# Reshaping a minibinder against an IclR-ED domain-containing protein

The starting design is a 71-residue minibinder that lays two helices against an IclR-ED domain-containing protein, pairs a strand with one of the target's strands, and drapes its tail over the target's N-terminal region.

Target: MSVSGLVLLAFAGDDEDVDEVLLGNEQRLAGHGLEPDAVRRRITETRTLGYAYSEVGVVPGTRALALPVFDTDGGLVASVAVSAMADRLSPERLATLVPLIRQQTELIAKRLSEVQKRRR

Starting binder: METLKELLSEINEESGGSVKVQIVMIIRKKKDVESMKEIAREELGDFDMKFKNVSEKPEDWFLDKSDPFNI

The two are predicted to dock like this:
Amino acid sequence: MSVSGLVLLAFAGDDEDVDEVLLGNEQRLAGHGLEPDAVRRRITETRTLGYAYSEVGVVPGTRALALPVFDTDGGLVASVAVSAMADRLSPERLATLVPLIRQQTELIAKRLSEVQKRRR
Amino acid sequence: METLKELLSEINEESGGSVKVQIVMIIRKKKDVESMKEIAREELGDFDMKFKNVSEKPEDWFLDKSDPFNI
């Protein structure tokens, strides 16, 4: 399951949206060996942590990390995902990498807001 | 101390010619895509970046389909 999808589900959807997506994709989840309850736990964890991390990326041998970009109203405007070779994106590296990405997502959000307020 | 761009560059160098850092941005509103591309390149750095707009409808948020932007 993609870290970008986890960020969308965790921060753009409410519990009804999550239920609808999981019910609508039960066969697809089962085909990937994913239980709906396990996915729901990942979404809850993502909401708590403020990011999604996967030790098994979609591309074999990779890991992935995704953070949300929130506008000034707290609405999700984007997801930023970073993937790299698995042993270069270790859980230990998250302590450094997550705060740095969060800093940049906040700058991105600020700049986007400024651009949208000055539309032509 | 260390910036995001410096850390990501370090990760790329450590990969030894294998899978490089890739950045994927999923952008919620179509009107924001062009602005976001410009801003993200400046704030995240000169890396392999891909951008996709995903509908605001929840059924489109399950990104485990055969989608080349699915990380």

All structures and binding effects here are computed, not measured. Each mutant makes several replacements in the parent, the best binder so far, so explanations are inferences.

1. Binder Leu7 rests on target Thr96, Leu97 and Leu100, and binder Ile26 on target Leu8. Would E2D, L7V, I23K and I26L tighten or loosen the predicted grip? Loosen it. Val7 no longer reaches target Thr96, and Leu26 trades target Leu8 for Ser4 while keeping its backbone hydrogen bond. Thinner nonpolar packing may be the cost.

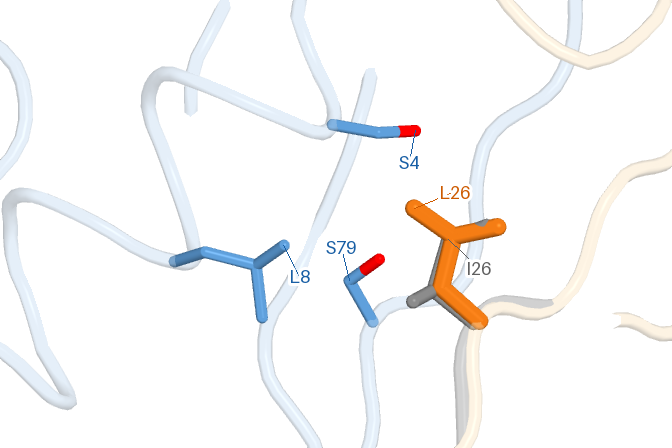
I26L beside target Ser4, Leu8 and Ser79, with the old side chain gray, the new one orange and target residues blue. Throughout, dashed lines are the polar contacts of just the one model drawn; the description keeps to bonds found in a majority of the models.

2. Binder Leu4 nestles against target Leu100, Ile101 and Gln104, and binder Ile11 against target Arg88 and Arg93. Do L4A, I11V, K20H and I26V tend to improve or spoil modelled binding? They tend to spoil it. Ala4 keeps only target Leu100, Val11 keeps only target Arg93, and Val26 lets go of target Leu8. The smaller side chains probably leave surface uncovered.

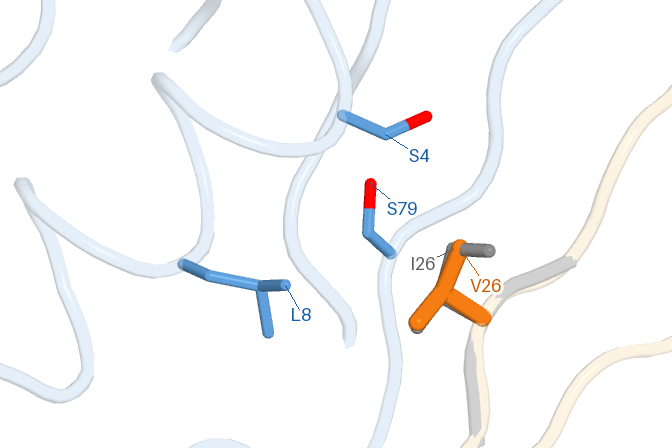
I26V with target Ser4, Leu8 and Ser79.

3. Binder Glu43 forms a salt bridge with target Arg111, and binder Pro58 touches target Asp17. Is the V19M, E43R, P58K and D64G mutant a weaker or stronger predicted partner? Apparently neither, so the parent stays. Arg43 gives up that bridge, but Lys58 forms one with target Asp17 and Met19 reaches target Gly61 and Met85. Gains and losses may cancel.

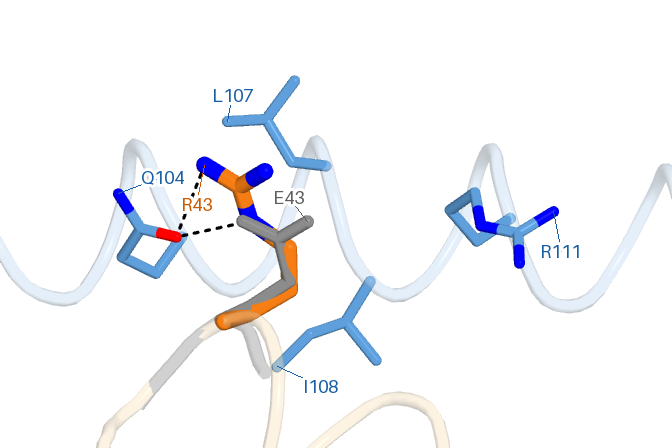
E43R with target Gln104, Leu107, Ile108 and Arg111.

4. Binder Ile71 makes a backbone hydrogen bond with target Val3 and leans on target Ser83. Are V21A, I23M, L63E and I71Y expected to increase affinity? No; a large decrease is expected. Tyr71 loses both contacts. A loosened tail may outweigh the new salt bridge from Glu63 to target Arg28.

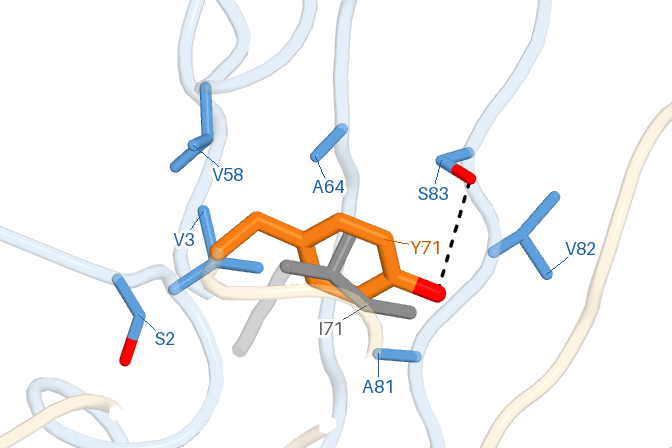
I71Y with target Val3, Ala81, Ser83 and nearby residues.

5. Binder Leu7 lies on the target helix bearing Leu100, while binder Arg28 and Trp61 both touch target Leu8 and Ala12. Is the L7F, R28A, M36L and W61Y mutant a predicted downgrade? No, an upgrade, and it becomes the parent. Phe7 keeps leucine's contacts and adds target Arg93, whose flat, charged group can suit an aromatic ring. Ala28 loses its hold, Tyr61 covers less, and the strand pairing shifts. The ring or the rearrangement may compensate for those losses.

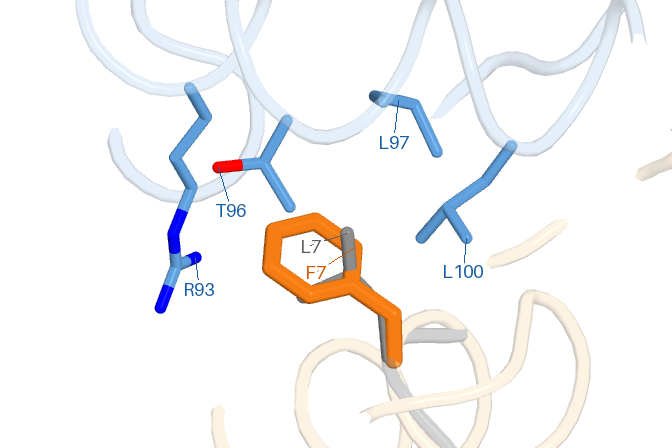
L7F with target Arg93, Thr96, Leu97 and Leu100.

6. Binder Asp32 and Glu42 pair with target Arg119 and Arg111, and binder Ile39 sits among target Ile108, Arg111 and Leu112. Would I26V, D32K, I39R and E42W tighten or loosen the modelled grip? Loosen it greatly. Both salt bridges vanish, and Trp42 finds no lasting partner. Added positive charge probably suits this arginine-bearing target helix poorly.

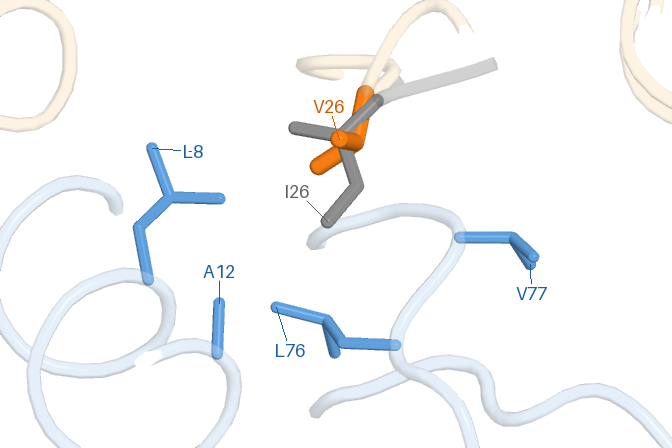
I26V with target Leu8, Ala12, Leu76 and Val77.

7. Binder Phe7 covers target Arg93, Thr96, Leu97 and Leu100, whereas binder Leu63 only grazes target Arg28. Do F7T, Q22F, I26L and L63W improve or spoil predicted binding? They seem to do neither, and the parent stays. Thr7 retains only target Leu97, but Trp63 settles against target Arg28, perhaps making up the difference.

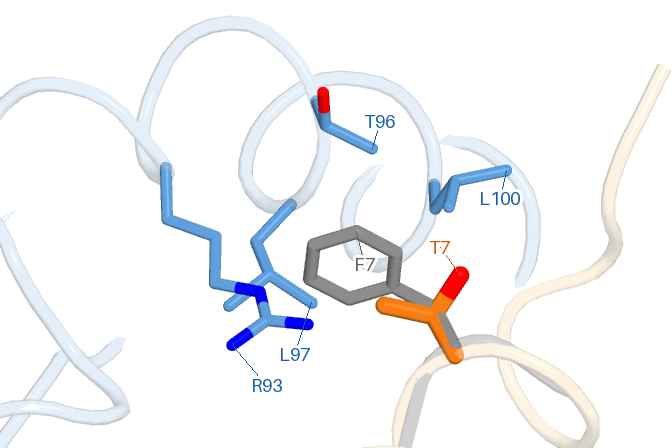
F7T with target Arg93, Thr96, Leu97 and Leu100.

8. Binder Phe62 touches target Val21, and binder Ile39 reaches target Leu112. Is the I23H, I39V, F62L and I71E mutant a weaker or stronger partner? Far weaker, the prediction suggests. The binder shifts position: Leu62 moves to the target's N-terminus, Val39 loses target Leu112, and binder Glu14 loses its bridge to target Arg93. So broad a change is hard to trace to one replacement.

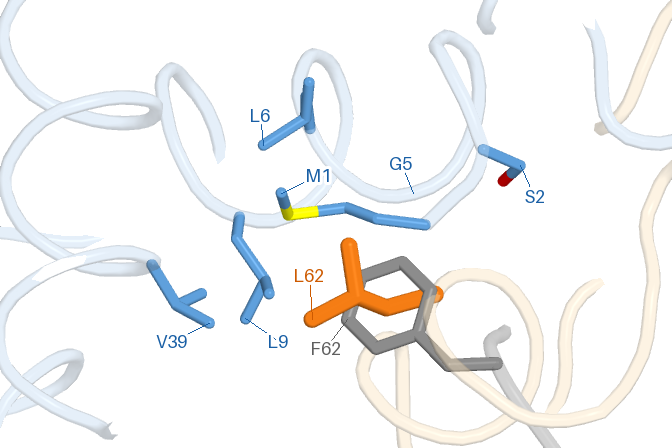
F62L, with the old binder laid onto the new pose, near target Met1, Ser2, Gly5, Leu6 and Leu9.

9. Binder Phe7 and Glu14 both engage target Arg93, while binder Glu43 bonds with target Gln104 and Arg111. Are F7L, E14L, E43V and P68L expected to increase affinity? No; a decrease is expected. Leu14 and Val43 still touch the target but cannot form salt bridges, and Leu7 holds only target Leu97. Lost charge pairing and reduced packing may add up.

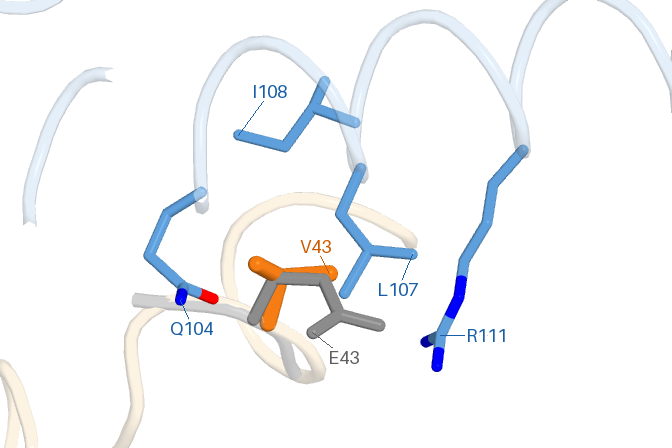
E43V with target Gln104, Leu107, Ile108 and Arg111.

10. Binder Ile39 and Glu42 meet target Arg111, and binder Pro58 and Tyr61 cover target Asp17, Leu8 and Ala12. Should the I39R, E42R, P58A and Y61D mutant count as a downgrade? Yes, a large predicted one. Arg42, Ala58 and Asp61 all disengage, while Arg39 lies on target Leu107 and Ile108. Charge repulsion and lost tail packing are both plausible causes.

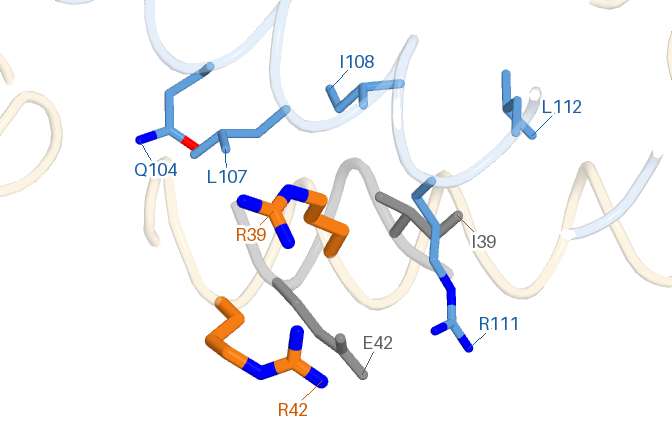
I39R and E42R with target Gln104, Leu107, Ile108, Arg111 and Leu112.

11. Binder Val21 and Ile23 skim the target's strand, binder Leu36 touches target Ile108, and binder Lys65 brushes target Arg28. Would V21I, I23V, L36M and K65S tighten or loosen the predicted grip? Tighten it, making this mutant the parent. The replaced residues' own contacts explain little. Nearby, binder Phe62 gains target Met1, and binder Leu63 gains target Ser2 and Ser4. Removing a lysine beside an arginine may help the tail settle.

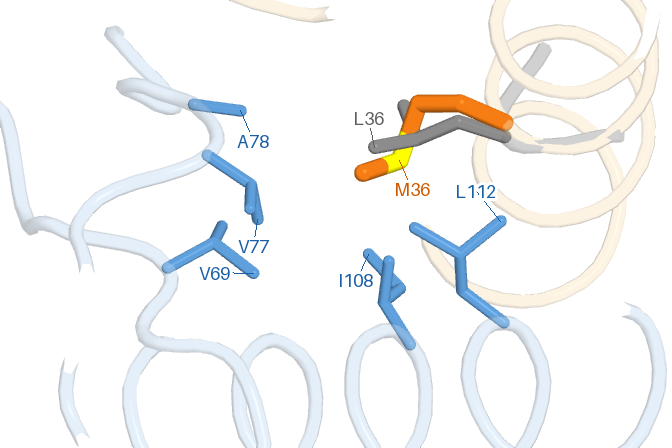
L36M with target Val69, Val77, Ala78, Ile108 and Leu112.

12. Binder Leu4 fits against target Leu100, Ile101 and Gln104, binder Gln22 bonds with target Ser4, and binder Asp64 with target Arg28 and His32. Do L4W, Q22M, M25L and D64T tend to improve or spoil computed binding? They spoil it badly. Trp4 adds target Leu97, but Met22 and Thr64 lose those side-chain bonds, which may matter more than the extra packing.

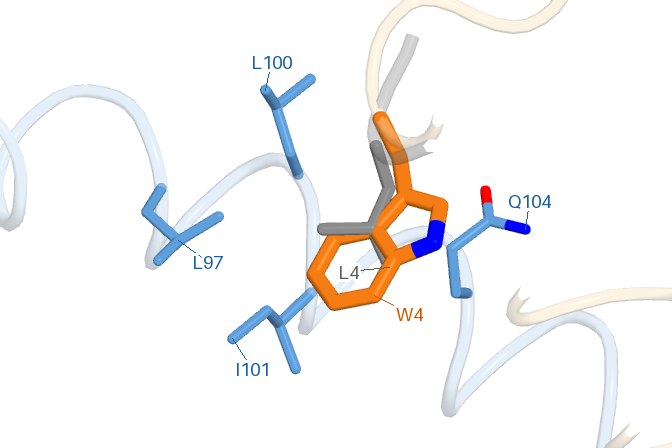
L4W with target Leu97, Leu100, Ile101 and Gln104.

13. Binder Glu43 bonds with target Gln104 and Arg111, and binder Tyr61 lies over target Leu8, Leu9 and Ala12. Is the L8I, A40I, E43V and Y61W mutant a weaker or stronger modelled partner? Much weaker, it appears. Trp61 adds target Gly13 and Ile40 meets target Ile108, but Val43 loses its polar bonds and binder Ser15 and Ser18 lose contacts with target Met85. These losses probably dominate.

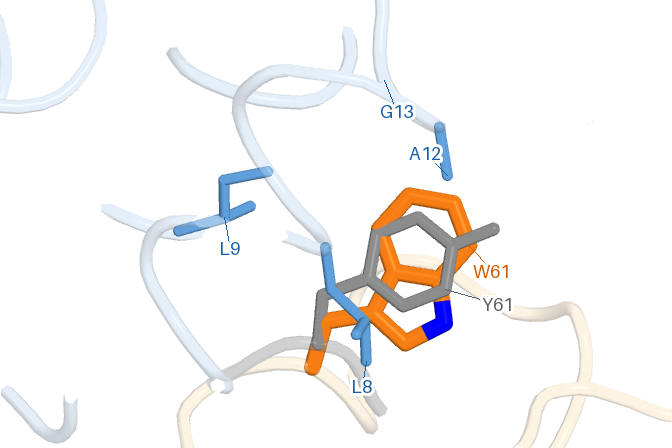
Y61W with target Leu8, Leu9, Ala12 and Gly13.

14. Next to binder Tyr61, Phe62 spreads across target Met1, Val21, Asn25, Arg28 and Leu29. Are I21L, M36W, Y61S and F62H expected to raise affinity? No; a fall is expected. Ser61 detaches and His62 merely brushes target Val21. Trp36 finds target Val77, Ala78 and Leu112, apparently too little to offset the tail's lost packing.

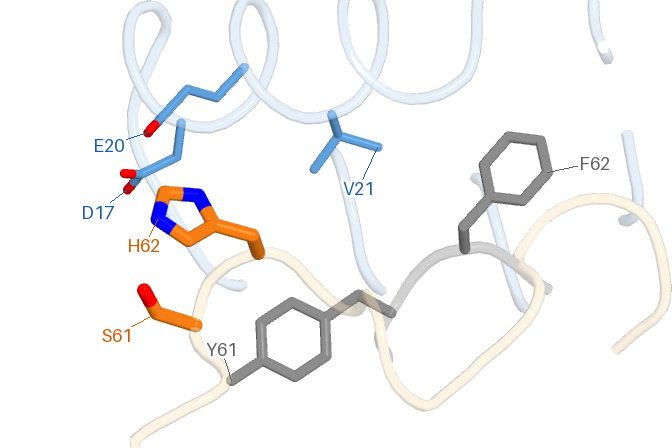
F62H and Y61S, with the old binder laid onto the new pose, near target Asp17, Glu20 and Val21.

15. Binder Val24 touches target Leu8 and pairs with target Ser79, while binder Asp64 holds target Arg28 and His32. Is the V19P, V24M, E59Q and D64N mutant a predicted downgrade? Yes, a steep one. The binder moves, Met24 pairs with target Ala81 instead, and neutral Asn64 loses both partners. The slipped strand and missing charge may each contribute.

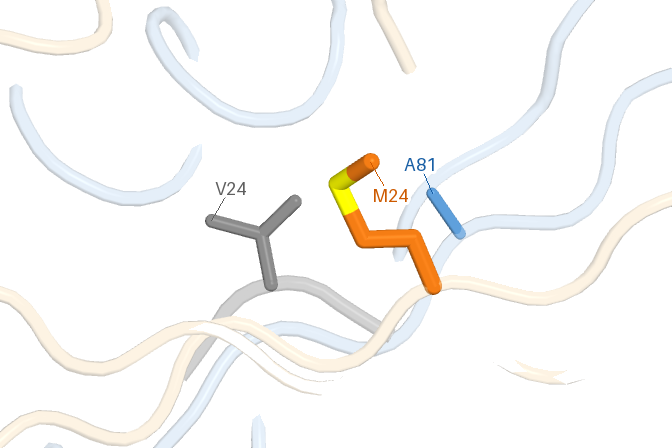
V24M, with the old binder laid onto the new pose, beside target Ala81.

16. Binder Phe7 spans the target patch from Arg93 to Leu100, and binder Ile39 meets target Ile108, Arg111 and Leu112. Would F7M, K20F, I39V and N70E tighten or loosen the computed grip? Loosen it. The replaced residues keep their partners, so their contacts leave this unexplained. Elsewhere, binder Lys31 and Asp32 lose hydrogen bonds to target Arg119 and Gln116.

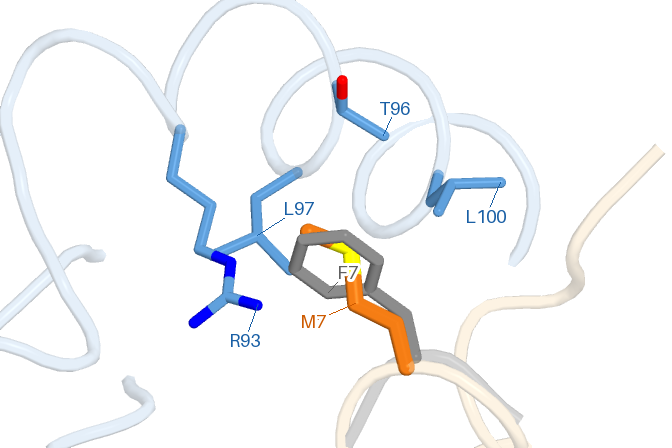
F7M with target Arg93, Thr96, Leu97 and Leu100.

17. Binder Ser18 and Ile26 bond to the target backbone at Met85 and Val77, and binder Ile71 rests on target Ala81 and Ser83. Do S18N, I26P, F62Y and I71F tend to improve or spoil predicted binding? They tend to spoil it. Phe71 packs more widely, but both hydrogen bonds disappear and Tyr62 loses target Val21 and Leu29. Proline lacks a backbone NH, which likely makes it a poor fit at position 26.

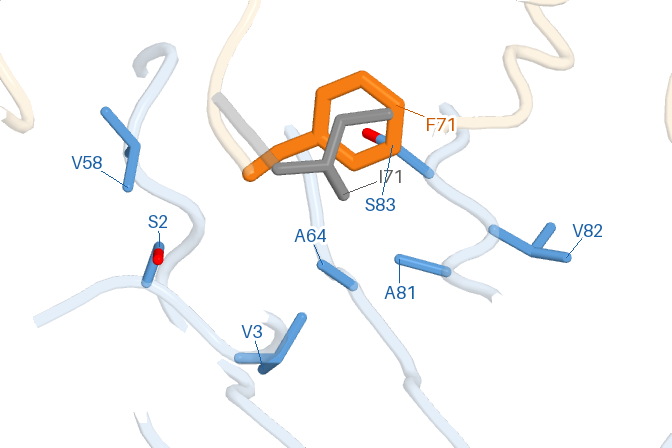
I71F with target Val3, Ala64, Ala81, Val82 and Ser83.

The best design overall is mutant 11. It differs from the start by L7F, V21I, I23V, R28A, W61Y and K65S, with position 36 back to methionine.

Final binder: METLKEFLSEINEESGGSVKIQVVMIIAKKKDVESMKEIAREELGDFDMKFKNVSEKPEDYFLDSSDPFNI

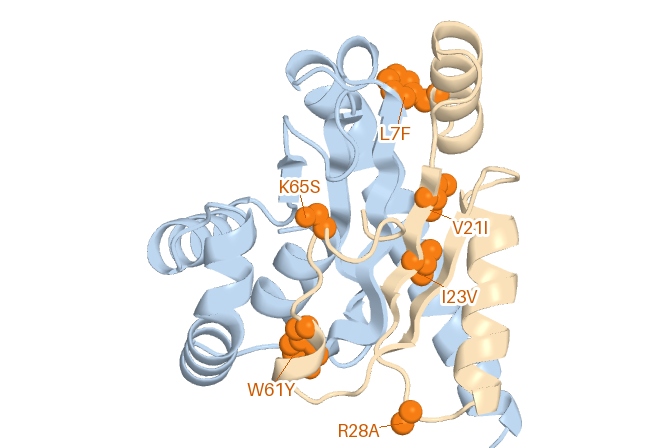
The final complex, with the target pale blue, the binder pale orange and side chains that differ from the start as orange spheres.

On the binder's helices, the predictions favor substantial nonpolar side chains: Leu4 and Phe7 around target Leu100, and Ile39 against target Ile108 and Leu112. The ring at position 7 seems helpful rather than essential, since a threonine mutant holds level. Acids at binder positions 14, 32, 42 and 43 complement target Arg93, Arg119 and Arg111, although losing Glu43 can apparently be offset.

Along the binder's strand and adjoining loops, the predictions favor Ser18 and intact backbone pairing at positions 20, 22, 24 and 26. In its tail they favor aromatic Tyr61 and Phe62, acidic Asp64 facing target Arg28, and Ile71 at the end. They disfavor combinations that put positive charges at binder positions 32, 39 and 42, shrink the nonpolar anchors, strip the tail of its rings or of Asp64, or place proline at either end of the strand.